Side-chain swaps in a nanobody modelled against a Bacillaceae DUF35 domain-containing protein

Target sequence: MDIRKLLKSILQQYGHDVVYVEKDRRFRCSCYSERSGESADPNCPKCFGTSFYVTFRKVKVRRVISSVPETLIGVNKLTEEGNVTLKAYVYYMEYDAYPKEGDLILEVDWKNGIPVNIKEKLFISVVEPKLGDQGRVEFYQVYCRYTPKGANDDDALSTH

Starting nanobody: QVQLQESGGGLVEAGGSLRLSCLGSGLNPNYGDMGWFRQAPGKEREFVASIDWLVDVTNYADSVKGRFTISRDNAKNTVYLQMSSLKPEDTAVYYCAGRVGRRRYVWGQGTQVTVSS

Computed backbone of the complex, before any changes:
Amino acid sequence: MDIRKLLKSILQQYGHDVVYVEKDRRFRCSCYSERSGESADPNCPKCFGTSFYVTFRKVKVRRVISSVPETLIGVNKLTEEGNVTLKAYVYYMEYDAYPKEGDLILEVDWKNGIPVNIKEKLFISVVEPKLGDQGRVEFYQVYCRYTPKGANDDDALSTH
Amino acid sequence: QVQLQESGGGLVEAGGSLRLSCLGSGLNPNYGDMGWFRQAPGKEREFVASIDWLVDVTNYADSVKGRFTISRDNAKNTVYLQMSSLKPEDTAVYYCAGRVGRRRYVWGQGTQVTVSS
Repeated sequence: MDIRKLLKSILQQYGHDVVYVEKDRRFRCSCYSERSGESADPNCPKCFGTSFYVTFRKVKVRRVISSVPETLIGVNKLTEEGNVTLKAYVYYMEYDAYPKEGDLILEVDWKNGIPVNIKEKLFISVVEPKLGDQGRVEFYQVYCRYTPKGANDDDALSTH
Repeated sequence: QVQLQESGGGLVEAGGSLRLSCLGSGLNPNYGDMGWFRQAPGKEREFVASIDWLVDVTNYADSVKGRFTISRDNAKNTVYLQMSSLKPEDTAVYYCAGRVGRRRYVWGQGTQVTVSS
């Protein structure tokens, strides 16, 4: 069986839909000001903190939850009630999903095929294409970090 | 096959209002963004407004903010552009665009809007 077709079957049976947020690096979001050099608003309802124009698409995925070792995280940020524990996820996506590092995944509630609530915003940190015998991409493993509200892409520091 | 059909254009006096409609067929349900562009004679096509039904995000060109409103009717596969306080400089052919792939868009045939002074 073709690996691409097998993964499609697995995702149809065991997967779920997410909203994929794709950055368009050609255009800045209106929440960003080049003249002032202001950082992107992490809570911006239009760009979700990417500081760029974004587009949205529905993508079928399967998620596996994993713990990220503290040594890979480096530095925990404190909250009002103490240390923040970062969660990490691995997403399986089809070969034609074209995920990119720095894009976002939104886990959402669906009602009648329409997103009605955002449960989680996840930052794509690593995209690992899985190649077949002939070197073609068969599928992707996409490594994501849950980013707490108000956190930037740069908040996850690493120390050796 | 994906097709977009604009309607609602016409002649209107300055300060008036028009409502443009864009009927889509065969659109890819995995992509929610649609929008309006316009082209005046001798000028480049420019962005007017966009809407994304997956996340309900709208965007407007600065030249139309506060005067134009984009909206959608998912049951009818239709996107609307409500234009108010129209000015002679809004005169153009208005085109609807819809995303059908990651880097692929389709365009309608356009509808003429003419604003007289």

The site centred on the target strand running from Val54 to Lys58, with Glu22, Lys46, Tyr53 and Tyr98 nearby. All three of the binder's complementarity-determining loops (CDRs) reached it. Residues are numbered sequentially along each chain, not by an antibody scheme, and every swap was in the binder. All structures and binding outcomes here were computed, and none was measured.

The first candidate changed aspartate 52 to glutamate and leucine 54 to valine in CDR2. Asp52 had rested on target Phe56, and Leu54 on target Arg57 and Pro115. The predicted call was far worse than the starting design. No reliable pose emerged, and the two swaps could not be separated on this evidence alone.

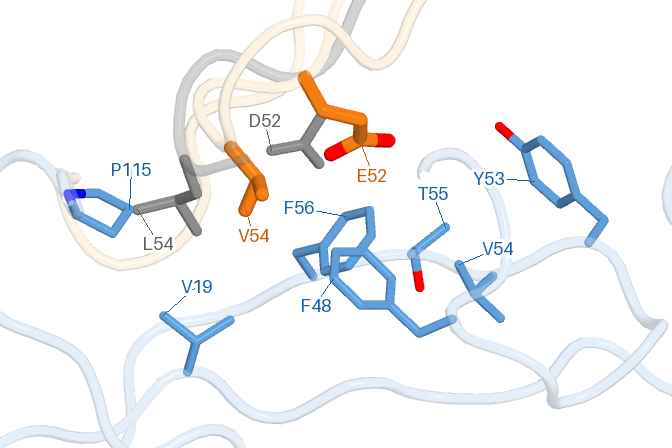
Glu52 and Val54 near target Phe56 and Pro115, with old side chains gray, new ones orange and target residues blue. Here and below, any dashes link polar atoms that lie close in one sampled model; only those that persist from model to model count as bonds in the text.

The next changed leucine 54 to histidine and valine 55 to threonine. Leu54 had lain against target Arg57 and Pro115, and Val55 against target Phe48 and Phe56. With these in place, modelled binding was much weaker than for the running best, still the starting design. The binder found no convincing position. Both swaps added polarity at a largely hydrophobic patch, a plausible cost.

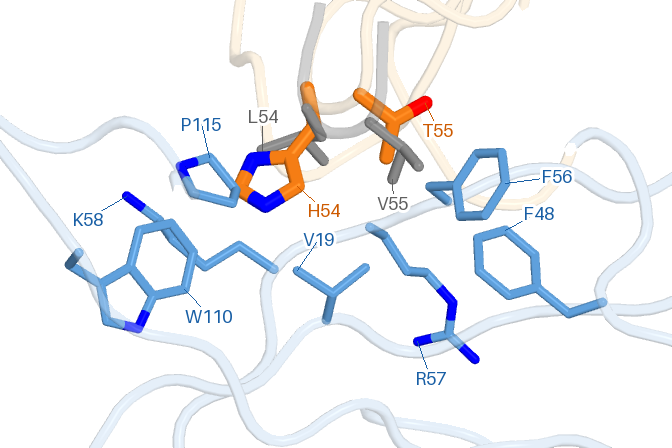
His54 and Thr55 overlaid on the earlier pose, near target Phe48, Phe56 and Pro115.

Aspartate 52 to leucine was paired with asparagine 59 to phenylalanine, replacing residues that touched target Phe56 and Tyr53, respectively. With these introduced, predicted affinity fell sharply. The pose was uncertain, but adding hydrophobic bulk beside aromatic rings was evidently not sufficient.

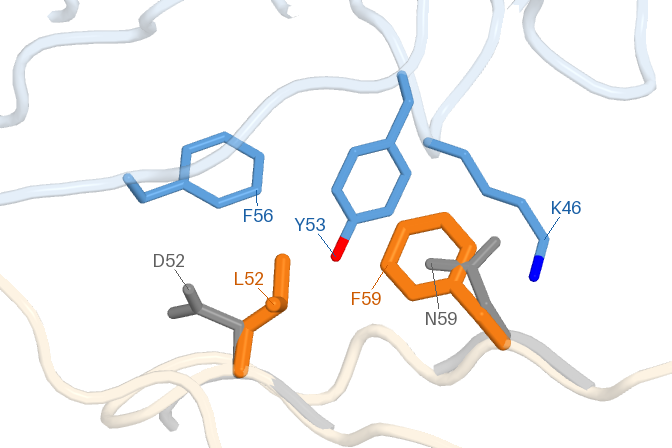
Leu52 and Phe59 overlaid on the earlier pose, near target Lys46, Tyr53 and Phe56.

Aspartate 52 to glutamate was then tried alone, at the contact with target Phe56. The direction of predicted binding was upward, and this candidate became the running best. Glu52 still lay on the ring, its extra methylene perhaps offering a better fit while keeping the charge. Binder Asn59 gained a hydrogen bond to target Lys46 as Thr58 lost one, and binder Val57 left target Phe56. The result implicated Val54 in the first candidate's decline.

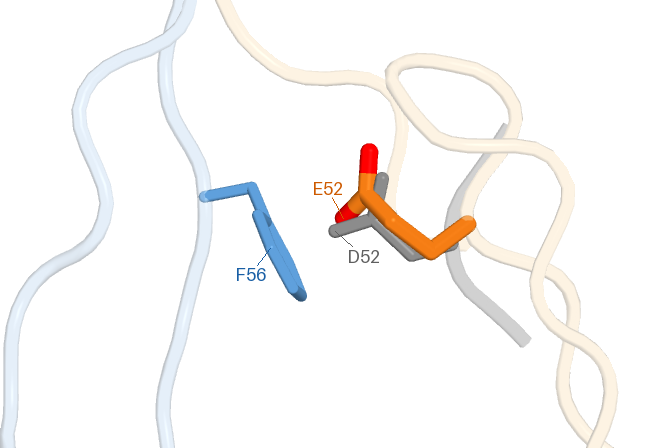
Glu52 in place of aspartate, beside target Phe56.

Glutamate 52 to aspartate came with valine 55 to leucine. Both old residues had touched target Phe56, and Val55 also Phe48. Carrying these, the binder was expected to attach far less firmly. It had no dependable pose. Since Asp52 had supported one at the start, the larger Leu55 was the likelier disruption.

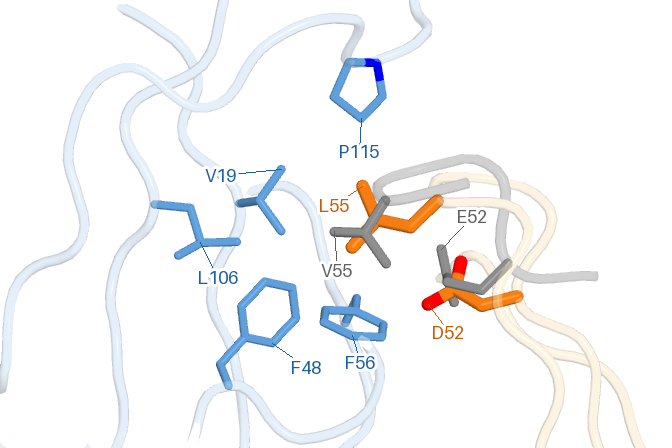
Asp52 and Leu55 near target Phe48, Phe56 and Pro115.

Proline 29 to serine altered a CDR1 residue that only grazed target Lys58. Computationally, this candidate bound unfavorably compared with the running best. Ser29 made equally little contact. Elsewhere, binder Asp56 gained a backbone hydrogen bond with target Ala156, and the bond to target Lys46 passed back from Asn59 to Thr58. Proline's rigidity may have helped shape the loop.

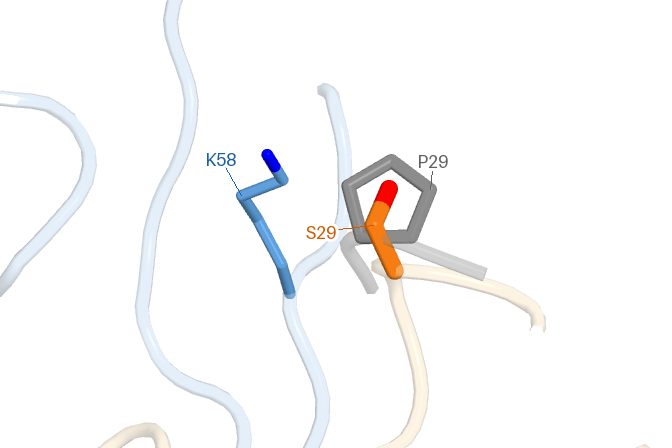
Ser29 in place of proline, beside target Lys58.

Valine 55 to isoleucine was combined with arginine 102 to methionine in CDR3. Val55 had met the two target phenylalanines. Arg102 had formed a salt bridge with target Glu22 and lain on Tyr98 and the like-charged Arg57. The predicted call was far worse. No trustworthy pose remained to show whether added bulk at 55 or the change at 102 was responsible.

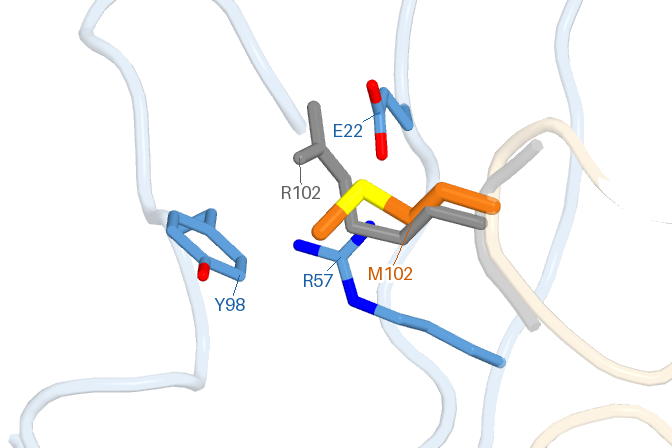
Met102 overlaid on the earlier pose, near target Glu22, Arg57 and Tyr98.

Tyrosine 31 to phenylalanine and arginine 99 to glycine replaced residues resting on target Arg57 and Thr55, respectively. With both in place, modelled binding was much weaker than for the running best. The complex could not be placed reliably. Glycine removed a whole side chain and may have loosened CDR3, though the lost tyrosine hydroxyl could also have mattered.

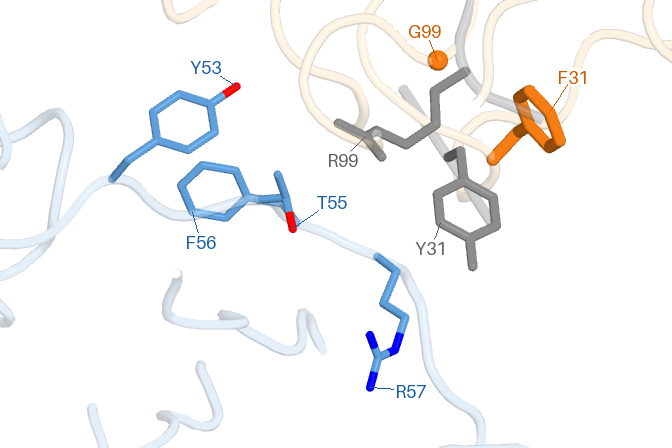
Phe31 and Gly99 overlaid on the earlier pose, near target Thr55 and Arg57.

Serine 50 to histidine changed a CDR2 residue with no lasting target contact. With it introduced, predicted affinity fell. His50 made no lasting contact either, so the contacts left the decline unexplained.

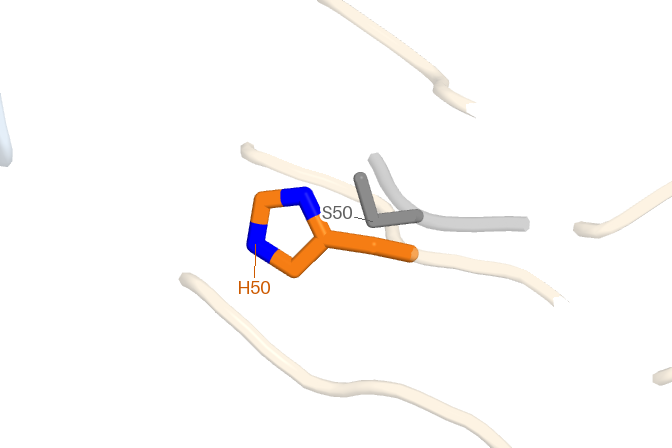
His50 in place of serine, with no target residue close enough to be drawn.

Proline 29 to serine was next paired with glutamate 52 to aspartate, at the light contact with target Lys58 and the contact with target Phe56. The computed trend in binding was downward. Ser29 now hydrogen-bonded to Lys58 and Asp52 stayed on Phe56, but binder Asn59 lost its bond to target Lys46. The new bond apparently did not make up for two swaps that were each disfavored separately.

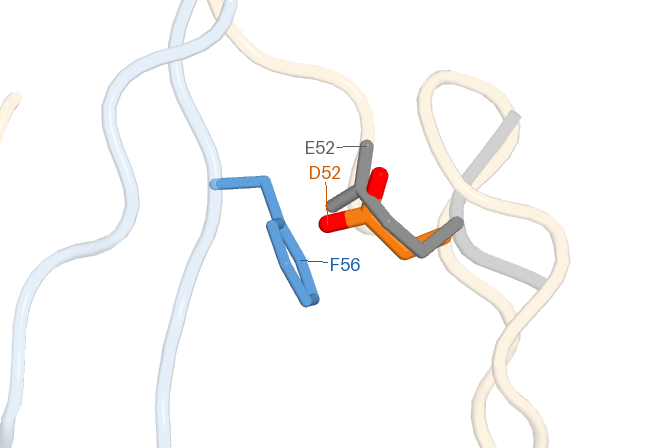
Asp52 in place of glutamate, beside target Phe56.

Tyrosine 31 to leucine and glutamate 52 to glutamine replaced residues lying on target Arg57 and Phe56. Carrying them, the binder was predicted to attach less firmly. Both contacts survived, and Gln52 added a hydrogen bond to target Tyr53. The cost may have come from losing an aromatic face against the arginine, losing the negative charge, or both.

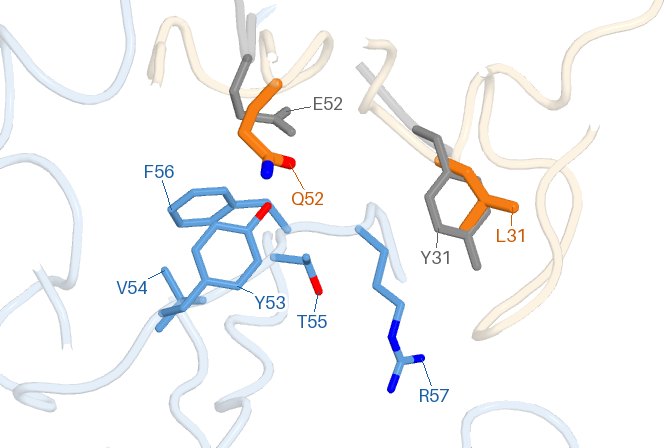
Leu31 and Gln52 near target Tyr53, Phe56 and Arg57.

Asparagine 30 to serine altered the residue that lay against target Lys58 and shared a backbone hydrogen bond with it. Computationally, this candidate bound very unfavorably compared with the running best. No credible pose was found. Serine offers the same backbone groups, so the asparagine side chain probably supplied packing or held the loop in position.

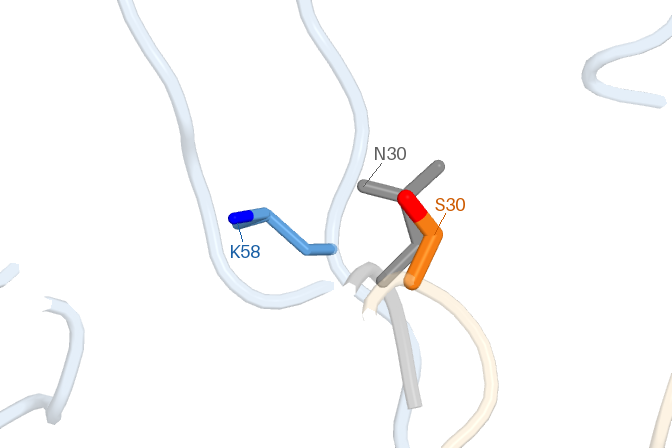
Ser30 in place of asparagine, beside target Lys58.

Proline 29 to alanine came with arginine 102 to leucine. Pro29 had brushed target Lys58, while Arg102 had engaged target Glu22, Arg57 and Tyr98. The predicted call was worse. Ala29 made no steady contact, and Leu102 kept Arg57 and Tyr98 without the salt bridge. The pose shifted, taking binder Leu54 off target Phe56 and Val55 off target Phe48. Losing the proline could again have contributed.

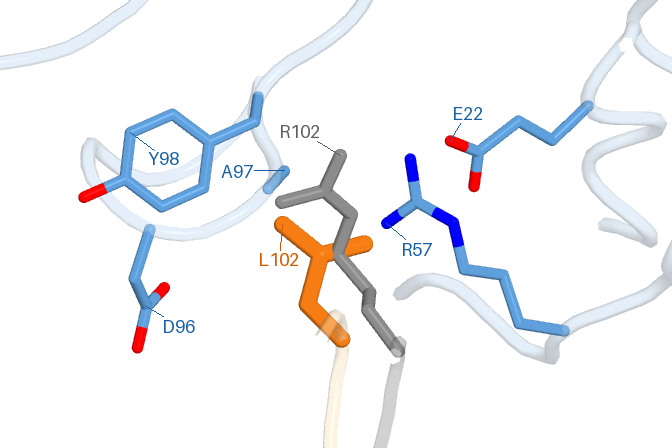
Leu102 near target Glu22, Arg57 and Tyr98.

Aspartate 33 to threonine in CDR1 was paired with arginine 102 to valine. Asp33 had no stable target contact, whereas Arg102 bridged to target Glu22 and lay on Arg57 and Tyr98. With these in place, modelled binding was stronger, and both were carried forward. In a shifted pose, Thr33 met target Thr55 and Val102 kept Arg57 and Tyr98. Binder Glu52 gained a hydrogen bond to the backbone of target Phe56, and binder Arg99 now paired with Glu22. Less repulsion from Arg57 or closer packing on the strand may have helped, but neither swap was tested alone.

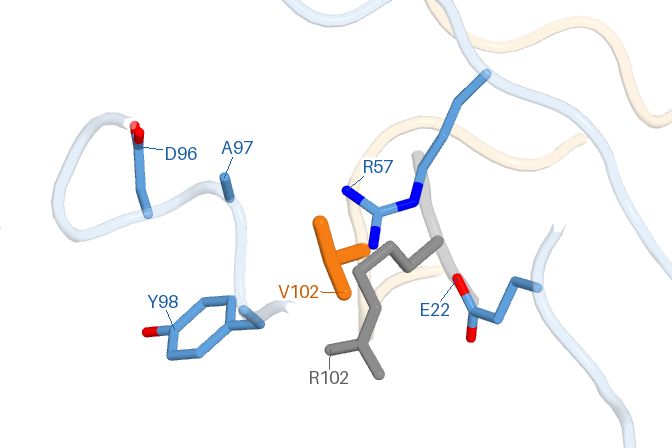
Val102 near target Glu22, Arg57 and Tyr98.

Arginine 99 to asparagine replaced the residue that now formed the salt bridge with target Glu22 and a hydrogen bond to Thr55, close to Arg57. With it introduced, predicted affinity fell. Asn99 held no target contact, probably being too short, and lacked the charge to pair with Glu22.

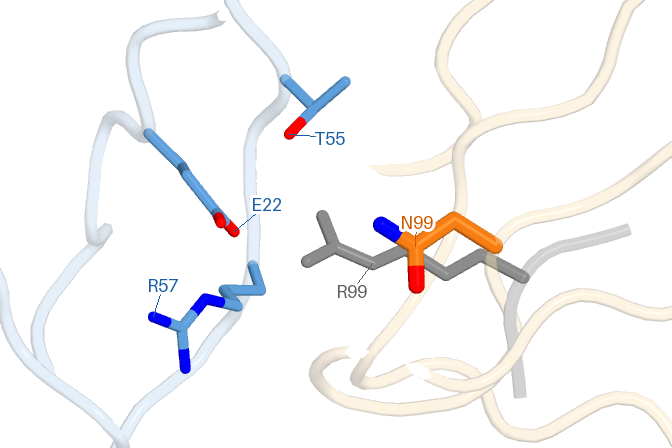
Asn99 near target Glu22, Thr55 and Arg57.

Serine 50 to histidine was combined with arginine 103 to lysine. Ser50 had no persistent target contact, and Arg103 rested on target Tyr98. The direction of predicted binding was upward, and both swaps were kept. Lys103 stayed on Tyr98, while His50 skimmed target Val54 and Thr55. In the binder framework, Phe47 gained contact with target Phe27 and Tyr53, and Tyr60 a backbone hydrogen bond to Tyr53, although binder Thr33, Val55 and Val57 each lost a contact. The wider footprint may explain the gain. His50 alone had been unfavorable earlier, so Lys103, the changed background or their combination could have made the difference.

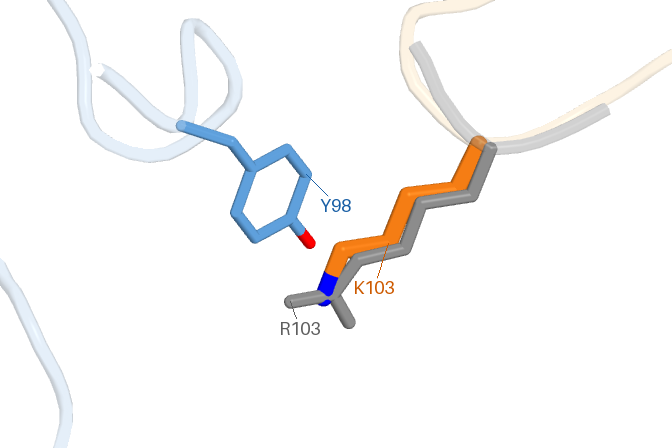
Lys103 in place of arginine, beside target Tyr98.

That candidate was the best overall, with a confidently modelled interface and far better predicted binding than the start. It carried Thr33, His50, Glu52, Val102 and Lys103.

Final nanobody: QVQLQESGGGLVEAGGSLRLSCLGSGLNPNYGTMGWFRQAPGKEREFVAHIEWLVDVTNYADSVKGRFTISRDNAKNTVYLQMSSLKPEDTAVYYCAGRVGVKRYVWGQGTQVTVSS

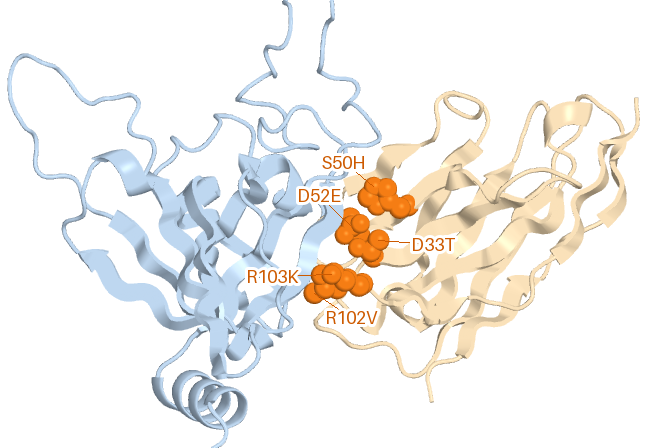
The whole final complex, with the target pale blue, the binder pale orange and side chains differing from the start as orange spheres.

The predictions favored a binder that covered the target strand from Thr55 to Lys58. Around target Phe56, they preferred glutamate at binder position 52, with the hydrophobic Leu54 and Val55 retained. Binder Asn30 held target Lys58, supported perhaps by a rigid Pro29, and the aromatic Tyr31 lay on target Arg57. In CDR3, they favored a long, positive Arg99 reaching target Glu22 and Thr55. In the favored combination, a small nonpolar Val102 and Lys103 met target Tyr98, and framework Phe47 extended the interface to target Phe27 and Tyr53.

The predictions argued against shortening binder Asn30 or Arg99, replacing Pro29, and changing the size or polarity of Leu54 and Val55, though those last two were only ever swapped in pairs of changes. An added hydrogen bond did not by itself signal better predicted binding.